Designing a minibinder for the RNA recognition motif of CPEB4

How can a small helical protein grip a surface that mixes aromatic rings, bare backbone and positive charge? That is the problem posed by an RNA recognition motif (RRM) of human cytoplasmic polyadenylation element-binding protein 4, or CPEB4. The site spans several strands and their neighbouring loops, where phenylalanines, glycines and prolines sit among lysines and an arginine.

The target sequence is: RKVFVGGLPPDIDEDEITASFRRFGPLIVDWPHKAESKSYFPPKGYAFLLFQDESSVQALIDACIEEDGKLYLCVSSPTIKDKPVQIRPWNL

The starting binder, 75 residues long, is: SSEEEDYREIVEVLIDNVEFMINRAKKAGFKKVKKFKRIKKELKKLRKGPPDYDRVDELMDEAAKLWREMKAQQQ

Every structure and outcome here comes from computer prediction, and none from experiment. Each round alters the running best, which at first is the starting binder.

Round 1. Q: The binder's Met21, in helix 1, rests on the target's Lys83, and its Tyr53, in helix 3, lies against the target's His33 and Tyr46. Is a variant with Met21→Gln and Tyr53→Met predicted to bind worse than the running best? A: Yes, probably. The binder shifts, Gln21 only grazes the target's Pro10, and Met53 keeps Tyr46 but loses His33. Either the added polarity or the missing ring could be responsible.

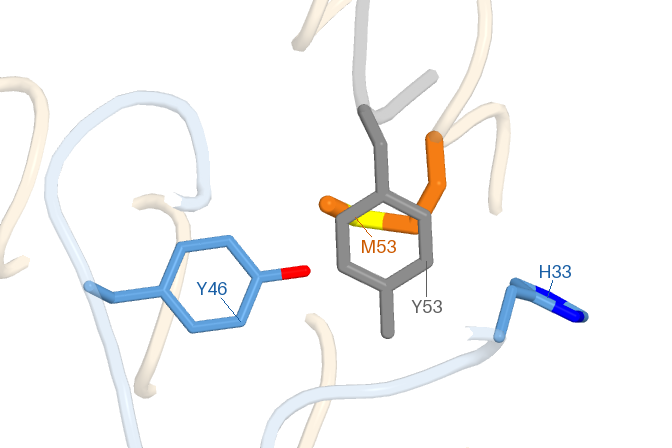
Tyr53→Met, with the old side chain in gray, the new one in orange, and the target's His33 and Tyr46 in blue. These views use one predicted model apiece and draw its polar contacts as dashes; the text goes by what most predictions agree on, which may be fewer bonds.

Round 2. Q: The binder's Trp67, in helix 3, leans on the target's Lys83 and Pro84. Following Trp67→Tyr, how does binding compare with the running best? A: It is predicted to be worse. The variant cannot be placed reliably on the target, so its contacts are unknown. Tyrosine may offer too little surface to replace tryptophan's double ring.

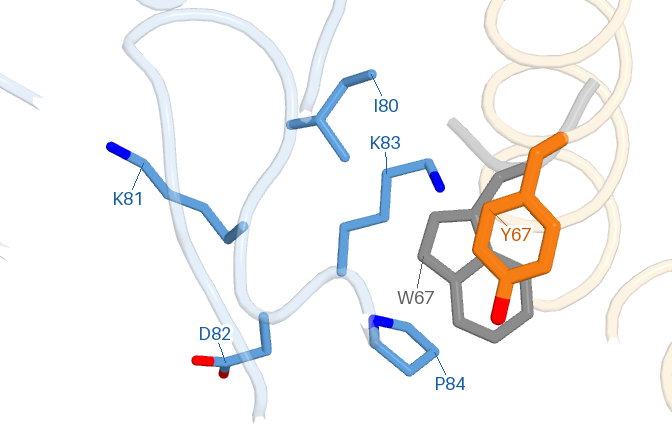
Trp67→Tyr, with the target's residues from Ile80 to Pro84.

Round 3. Q: The binder's Asp57, in helix 3, sits against the target's Lys44. Is Asp57→Tyr harmful or helpful? A: Probably harmful, according to the prediction. The ring touches the target's loop at Pro43, Lys44 and Gly45, while the binder's Tyr53 leaves the target's Tyr46. A rigid, bulky ring may suit this loop poorly, even though it reaches more of it.

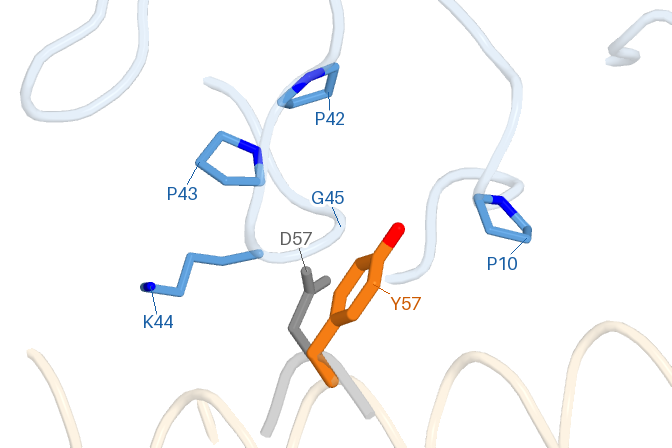
Asp57→Tyr, with the target's Pro10, Pro43, Lys44 and Gly45.

Round 4. Q: The binder's Asn17, in helix 1, hydrogen-bonds to the target's Lys83 and to the backbone of its Gly6 and Pro84. Does Asn17→Phe compromise binding? A: No, it is predicted to match the running best, which stays in place. The binder shifts, and the ring meets the target's Gly7, Leu8, Pro10, Gly45 and Lys83. The new packing may roughly repay the lost hydrogen bonds.

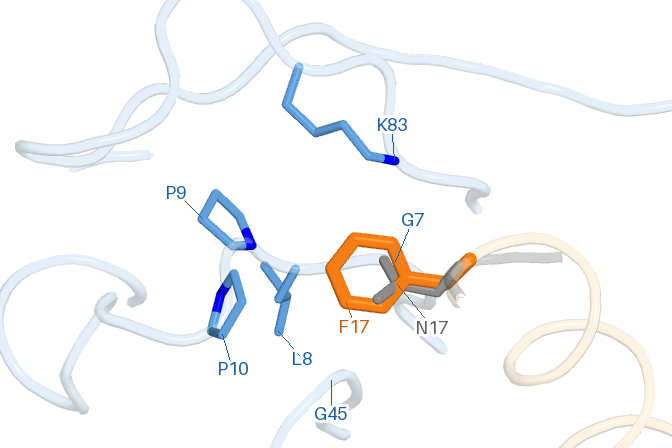
Asn17→Phe, with the old binder overlaid on the new pose, near the target's Gly7, Leu8, Pro10, Gly45 and Lys83.

Round 5. Q: The binder's Asp57 carries a negative charge beside the target's Lys44. Does the binder bind better with Asp57→Lys? A: No, predicted binding is about the same, and aspartate stays. Lys57 contacts the target's Pro43 instead, which suggests that the acid is dispensable and that a flexible chain fits more easily than a ring. The binder's Tyr53 again leaves the target's Tyr46, so that loss alone is unlikely to explain round 3.

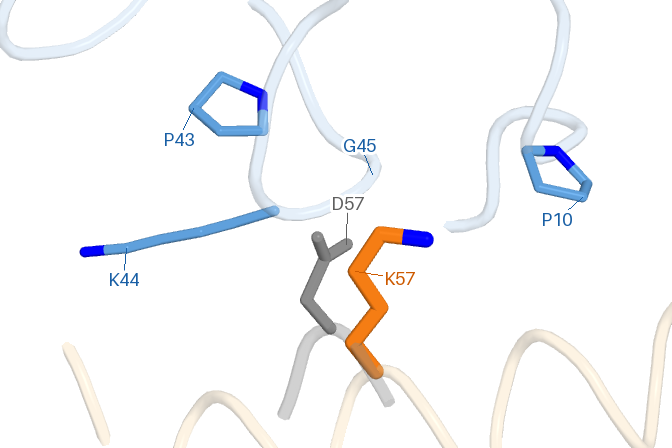
Asp57→Lys, with the target's Pro10, Pro43, Lys44 and Gly45.

Round 6. Q: The binder's Lys65, in helix 3, has no lasting contact with the target. Should Lys65→Glu go forward into affinity maturation? A: It is optional, since computed binding seems unaffected, and it is left out. Glu65 also stays clear of the target, which probably explains why reversing the charge matters so little.

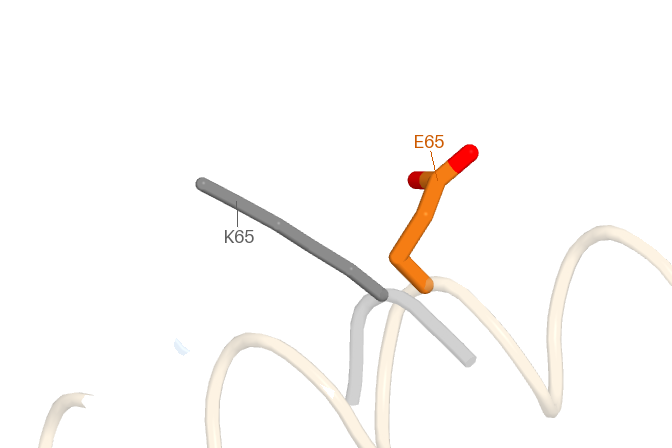
Lys65→Glu, with no target residue near enough to draw.

Round 7. Q: The binder's Leu14, in helix 1, covers Gly6 on a target strand. Is the Leu14→Gln variant worse at binding than the running best? A: Yes, it is predicted to be far worse, and no dependable bound arrangement emerges. Glycine has no side chain, so it leaves room for a nonpolar group to settle against the sheet. A polar amide there would plausibly give up water without finding new hydrogen-bond partners.

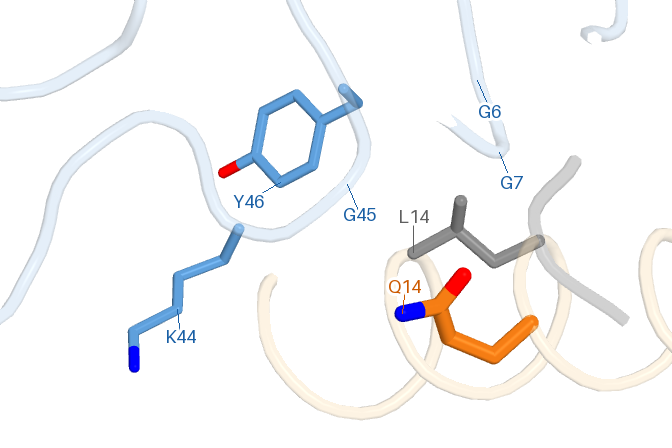
Leu14→Gln, with the target's Gly6, Gly7, Lys44, Gly45 and Tyr46.

Round 8. Q: The binder's Trp67 still lies on the target's Lys83 and Pro84. How does Trp67→Ile compare with the running best? A: It binds worse in the prediction, and its position on the target is uncertain. Both a smaller aromatic and a branched aliphatic fall short, suggesting that tryptophan's broad, flat shape matters.

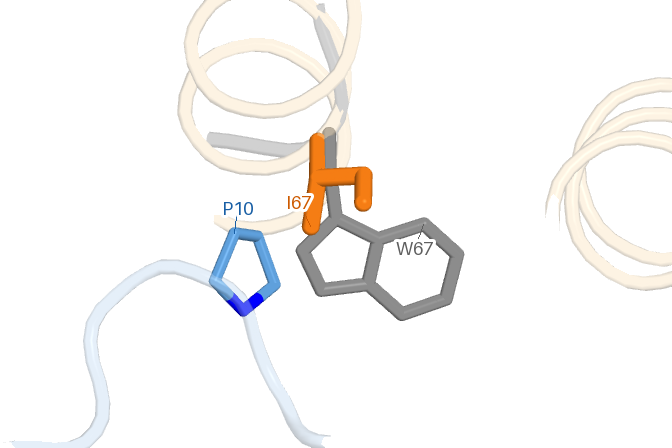
Trp67→Ile, with the old binder overlaid on the new pose, near the target's Pro10.

Round 9. Q: The binder's Arg38, in helix 2, does not consistently touch the target. Is Arg38→Lys harmful or helpful to predicted binding? A: Neither, apparently, so arginine stays. Lysine makes no steady contact either, and keeping the same charge outside the interface presumably disturbs little.

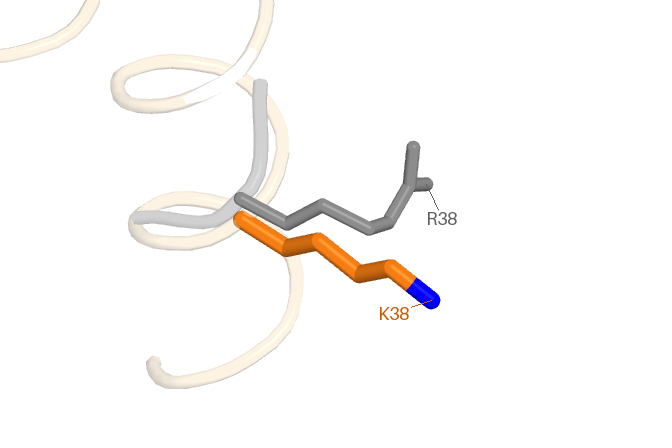
Arg38→Lys, with no target residue within drawing range.

Round 10. Q: The binder's Asp16, in helix 1, lies against the target's Lys70, forms a salt bridge with it, and has a backbone hydrogen bond to the target's Tyr72. Does Asp16→Met compromise binding? A: No, it is a predicted improvement and becomes the running best. Met16 itself finds no stable partner, but the binder shifts. Its Val13 moves off the target's Gln86 and Arg88 onto Gly6, while its Leu14 moves from Gly6 to the target's Gly45 and Tyr46. Releasing the salt bridge may let helix 1 seat its nonpolar face better, although similar shifts in rounds 1 and 4 bring no gain.

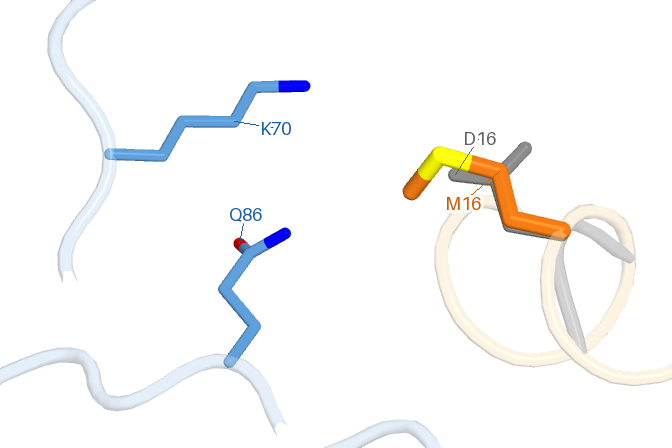
Asp16→Met, with the old binder overlaid on the new pose, near the target's Lys70 and Gln86.

Round 11. Q: The binder's Glu9, in helix 1, forms a salt bridge with the target's Arg88. Does the binder bind better with Glu9→Phe? A: Yes, modelled binding is better, and Phe9 joins Met16 in the running best. The ring nestles against the target's Phe4, Arg88 and Trp90. Aromatic rings can pack against each other and against arginine's flat charged group, which probably offers more here than a salt bridge competing with water.

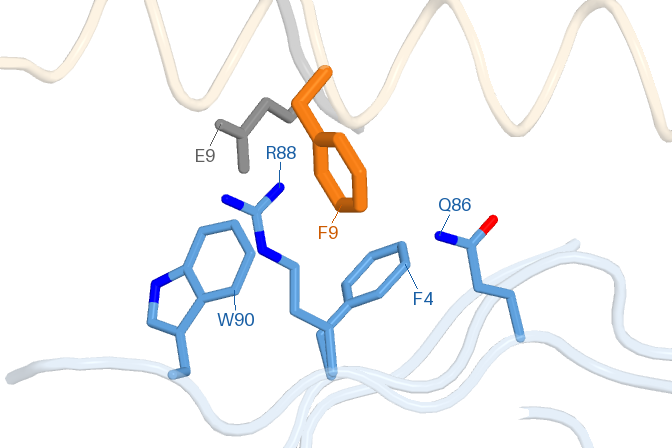
Glu9→Phe, with the target's Phe4, Gln86, Arg88 and Trp90.

Round 12. Q: The binder's Asn17 now touches the target's Gly7 and hydrogen-bonds to the target's Lys83 and Leu8 backbone. Is Asn17→Glu worth carrying forward? A: It is optional, as predicted binding seems unchanged, and asparagine stays. Glu17 keeps the Gly7 contact and forms a salt bridge with Lys83, but loses the bond to Leu8. The gain and loss may cancel.

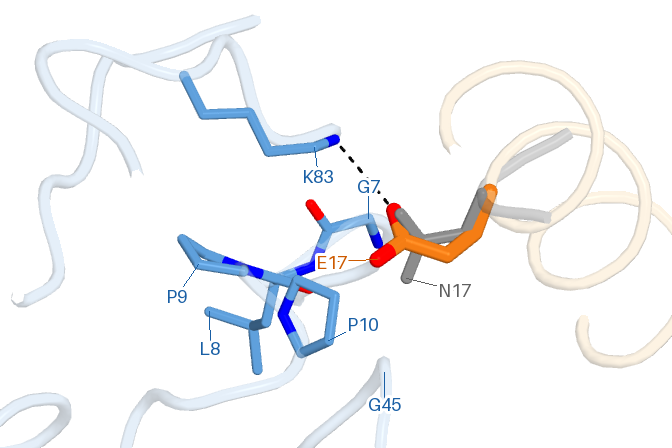
Asn17→Glu, with the target's Gly7, Leu8, Pro10 and Lys83.

Round 13. Q: The binder's Asn17 engages the target's Gly7, Leu8 and Lys83, and one helical turn along, its Met21 now rests on the target's Pro10. Is a variant with Asn17→Leu and Met21→Val worse at binding than the running best? A: Yes, far worse in the prediction, with no trustworthy picture of the complex. Leucine cannot make asparagine's side-chain hydrogen bonds, while valine is shorter than methionine and less suited to a helix. Position 17 tolerates other replacements, which casts suspicion on Val21, but neither substitution is tested alone.

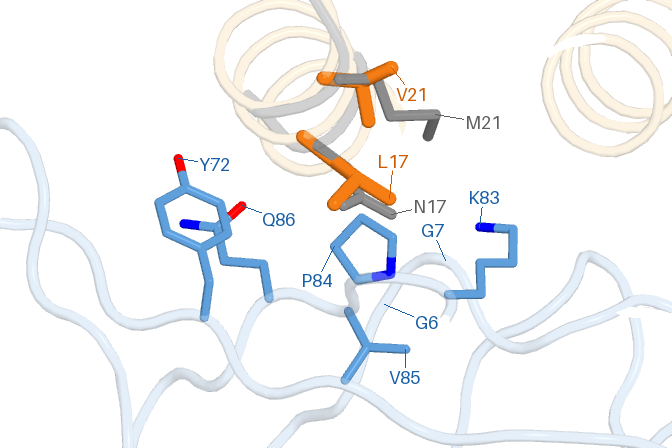
Asn17→Leu and Met21→Val, with the old binder overlaid on the new pose, near the target's Gly6, Gly7, Tyr72, Lys83 and Pro84.

Round 14. Q: The binder's Glu19, in helix 1, has no regular target contact, and its Asp61, in helix 3, only brushes the target's Lys44. Following Glu19→Gln and Asp61→Ala, how does binding compare with the running best? A: It is predicted to be better, and both substitutions are kept. Gln19 stays off the target and Ala61 still just skims Lys44, so the contacts do not explain the gain. Reduced negative charge or alanine's liking for helices might contribute, but neither substitution can be credited separately.

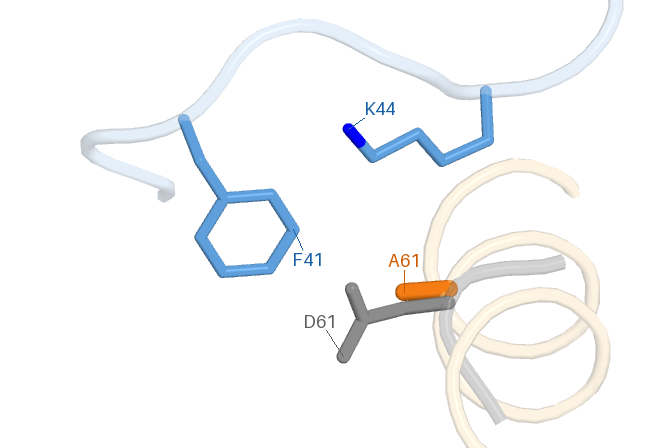
Asp61→Ala, with the target's Phe41 and Lys44.

The best design overall carries Glu9→Phe, Asp16→Met, Glu19→Gln and Asp61→Ala. It is predicted to bind far better than the starting binder, and its interface is modelled with confidence.

Its sequence is: SSEEEDYRFIVEVLIMNVQFMINRAKKAGFKKVKKFKRIKKELKKLRKGPPDYDRVDELMAEAAKLWREMKAQQQ

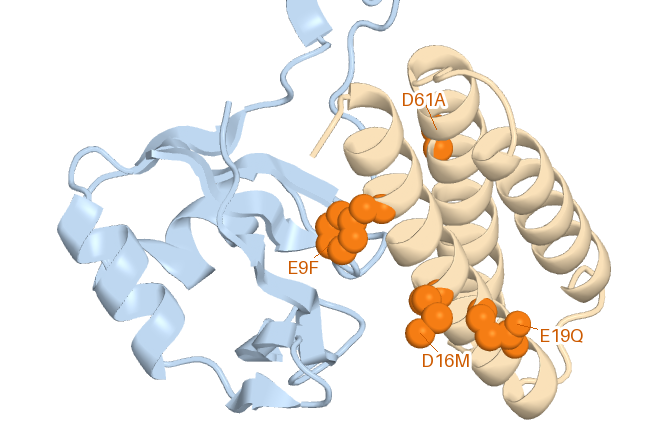
The whole final complex, with the target in pale blue, the binder in pale orange, and the side chains that differ from the start as orange spheres.

What does this target want from a binder? The predictions favor a nonpolar helix face laid across its sheet. The binder's aromatic Phe9 meets the target's Phe4, Gln86, Arg88 and Trp90, and its Ile10 meets the target's Phe4, Tyr46, Phe48 and Trp90. The binder's aliphatic Val13 and Leu14 cover the target's Gly6 and Gly45, respectively, along with neighbouring rings. Further along, the binder's Asn17 hydrogen-bonds to the target's Leu8 backbone and Lys83, though glutamate serves comparably, as does phenylalanine in the starting design.

At the loops, the favored design uses large side chains. The binder's Phe20 lies on the target's Ile80 and Lys83, and its Met21 on the target's Pro10. From helix 3, Trp67 spans the target's Pro10 and Ile80 and hydrogen-bonds to its Thr79. On the same helix, Tyr53 touches the target's His33, and Asp57 hydrogen-bonds to the target's Tyr46.

In the binder, the predictions argue against a polar residue such as glutamine at 14, smaller replacements for Trp67, Leu17 paired with Val21, and probably tyrosine at 57 or Gln21 paired with Met53. They are indifferent to the substitutions tried at 38 and 65. Finally, they favor phenylalanine at 9 and methionine at 16 over the original salt-bridging acids, so a positive charge on this target does not always call for a negative partner.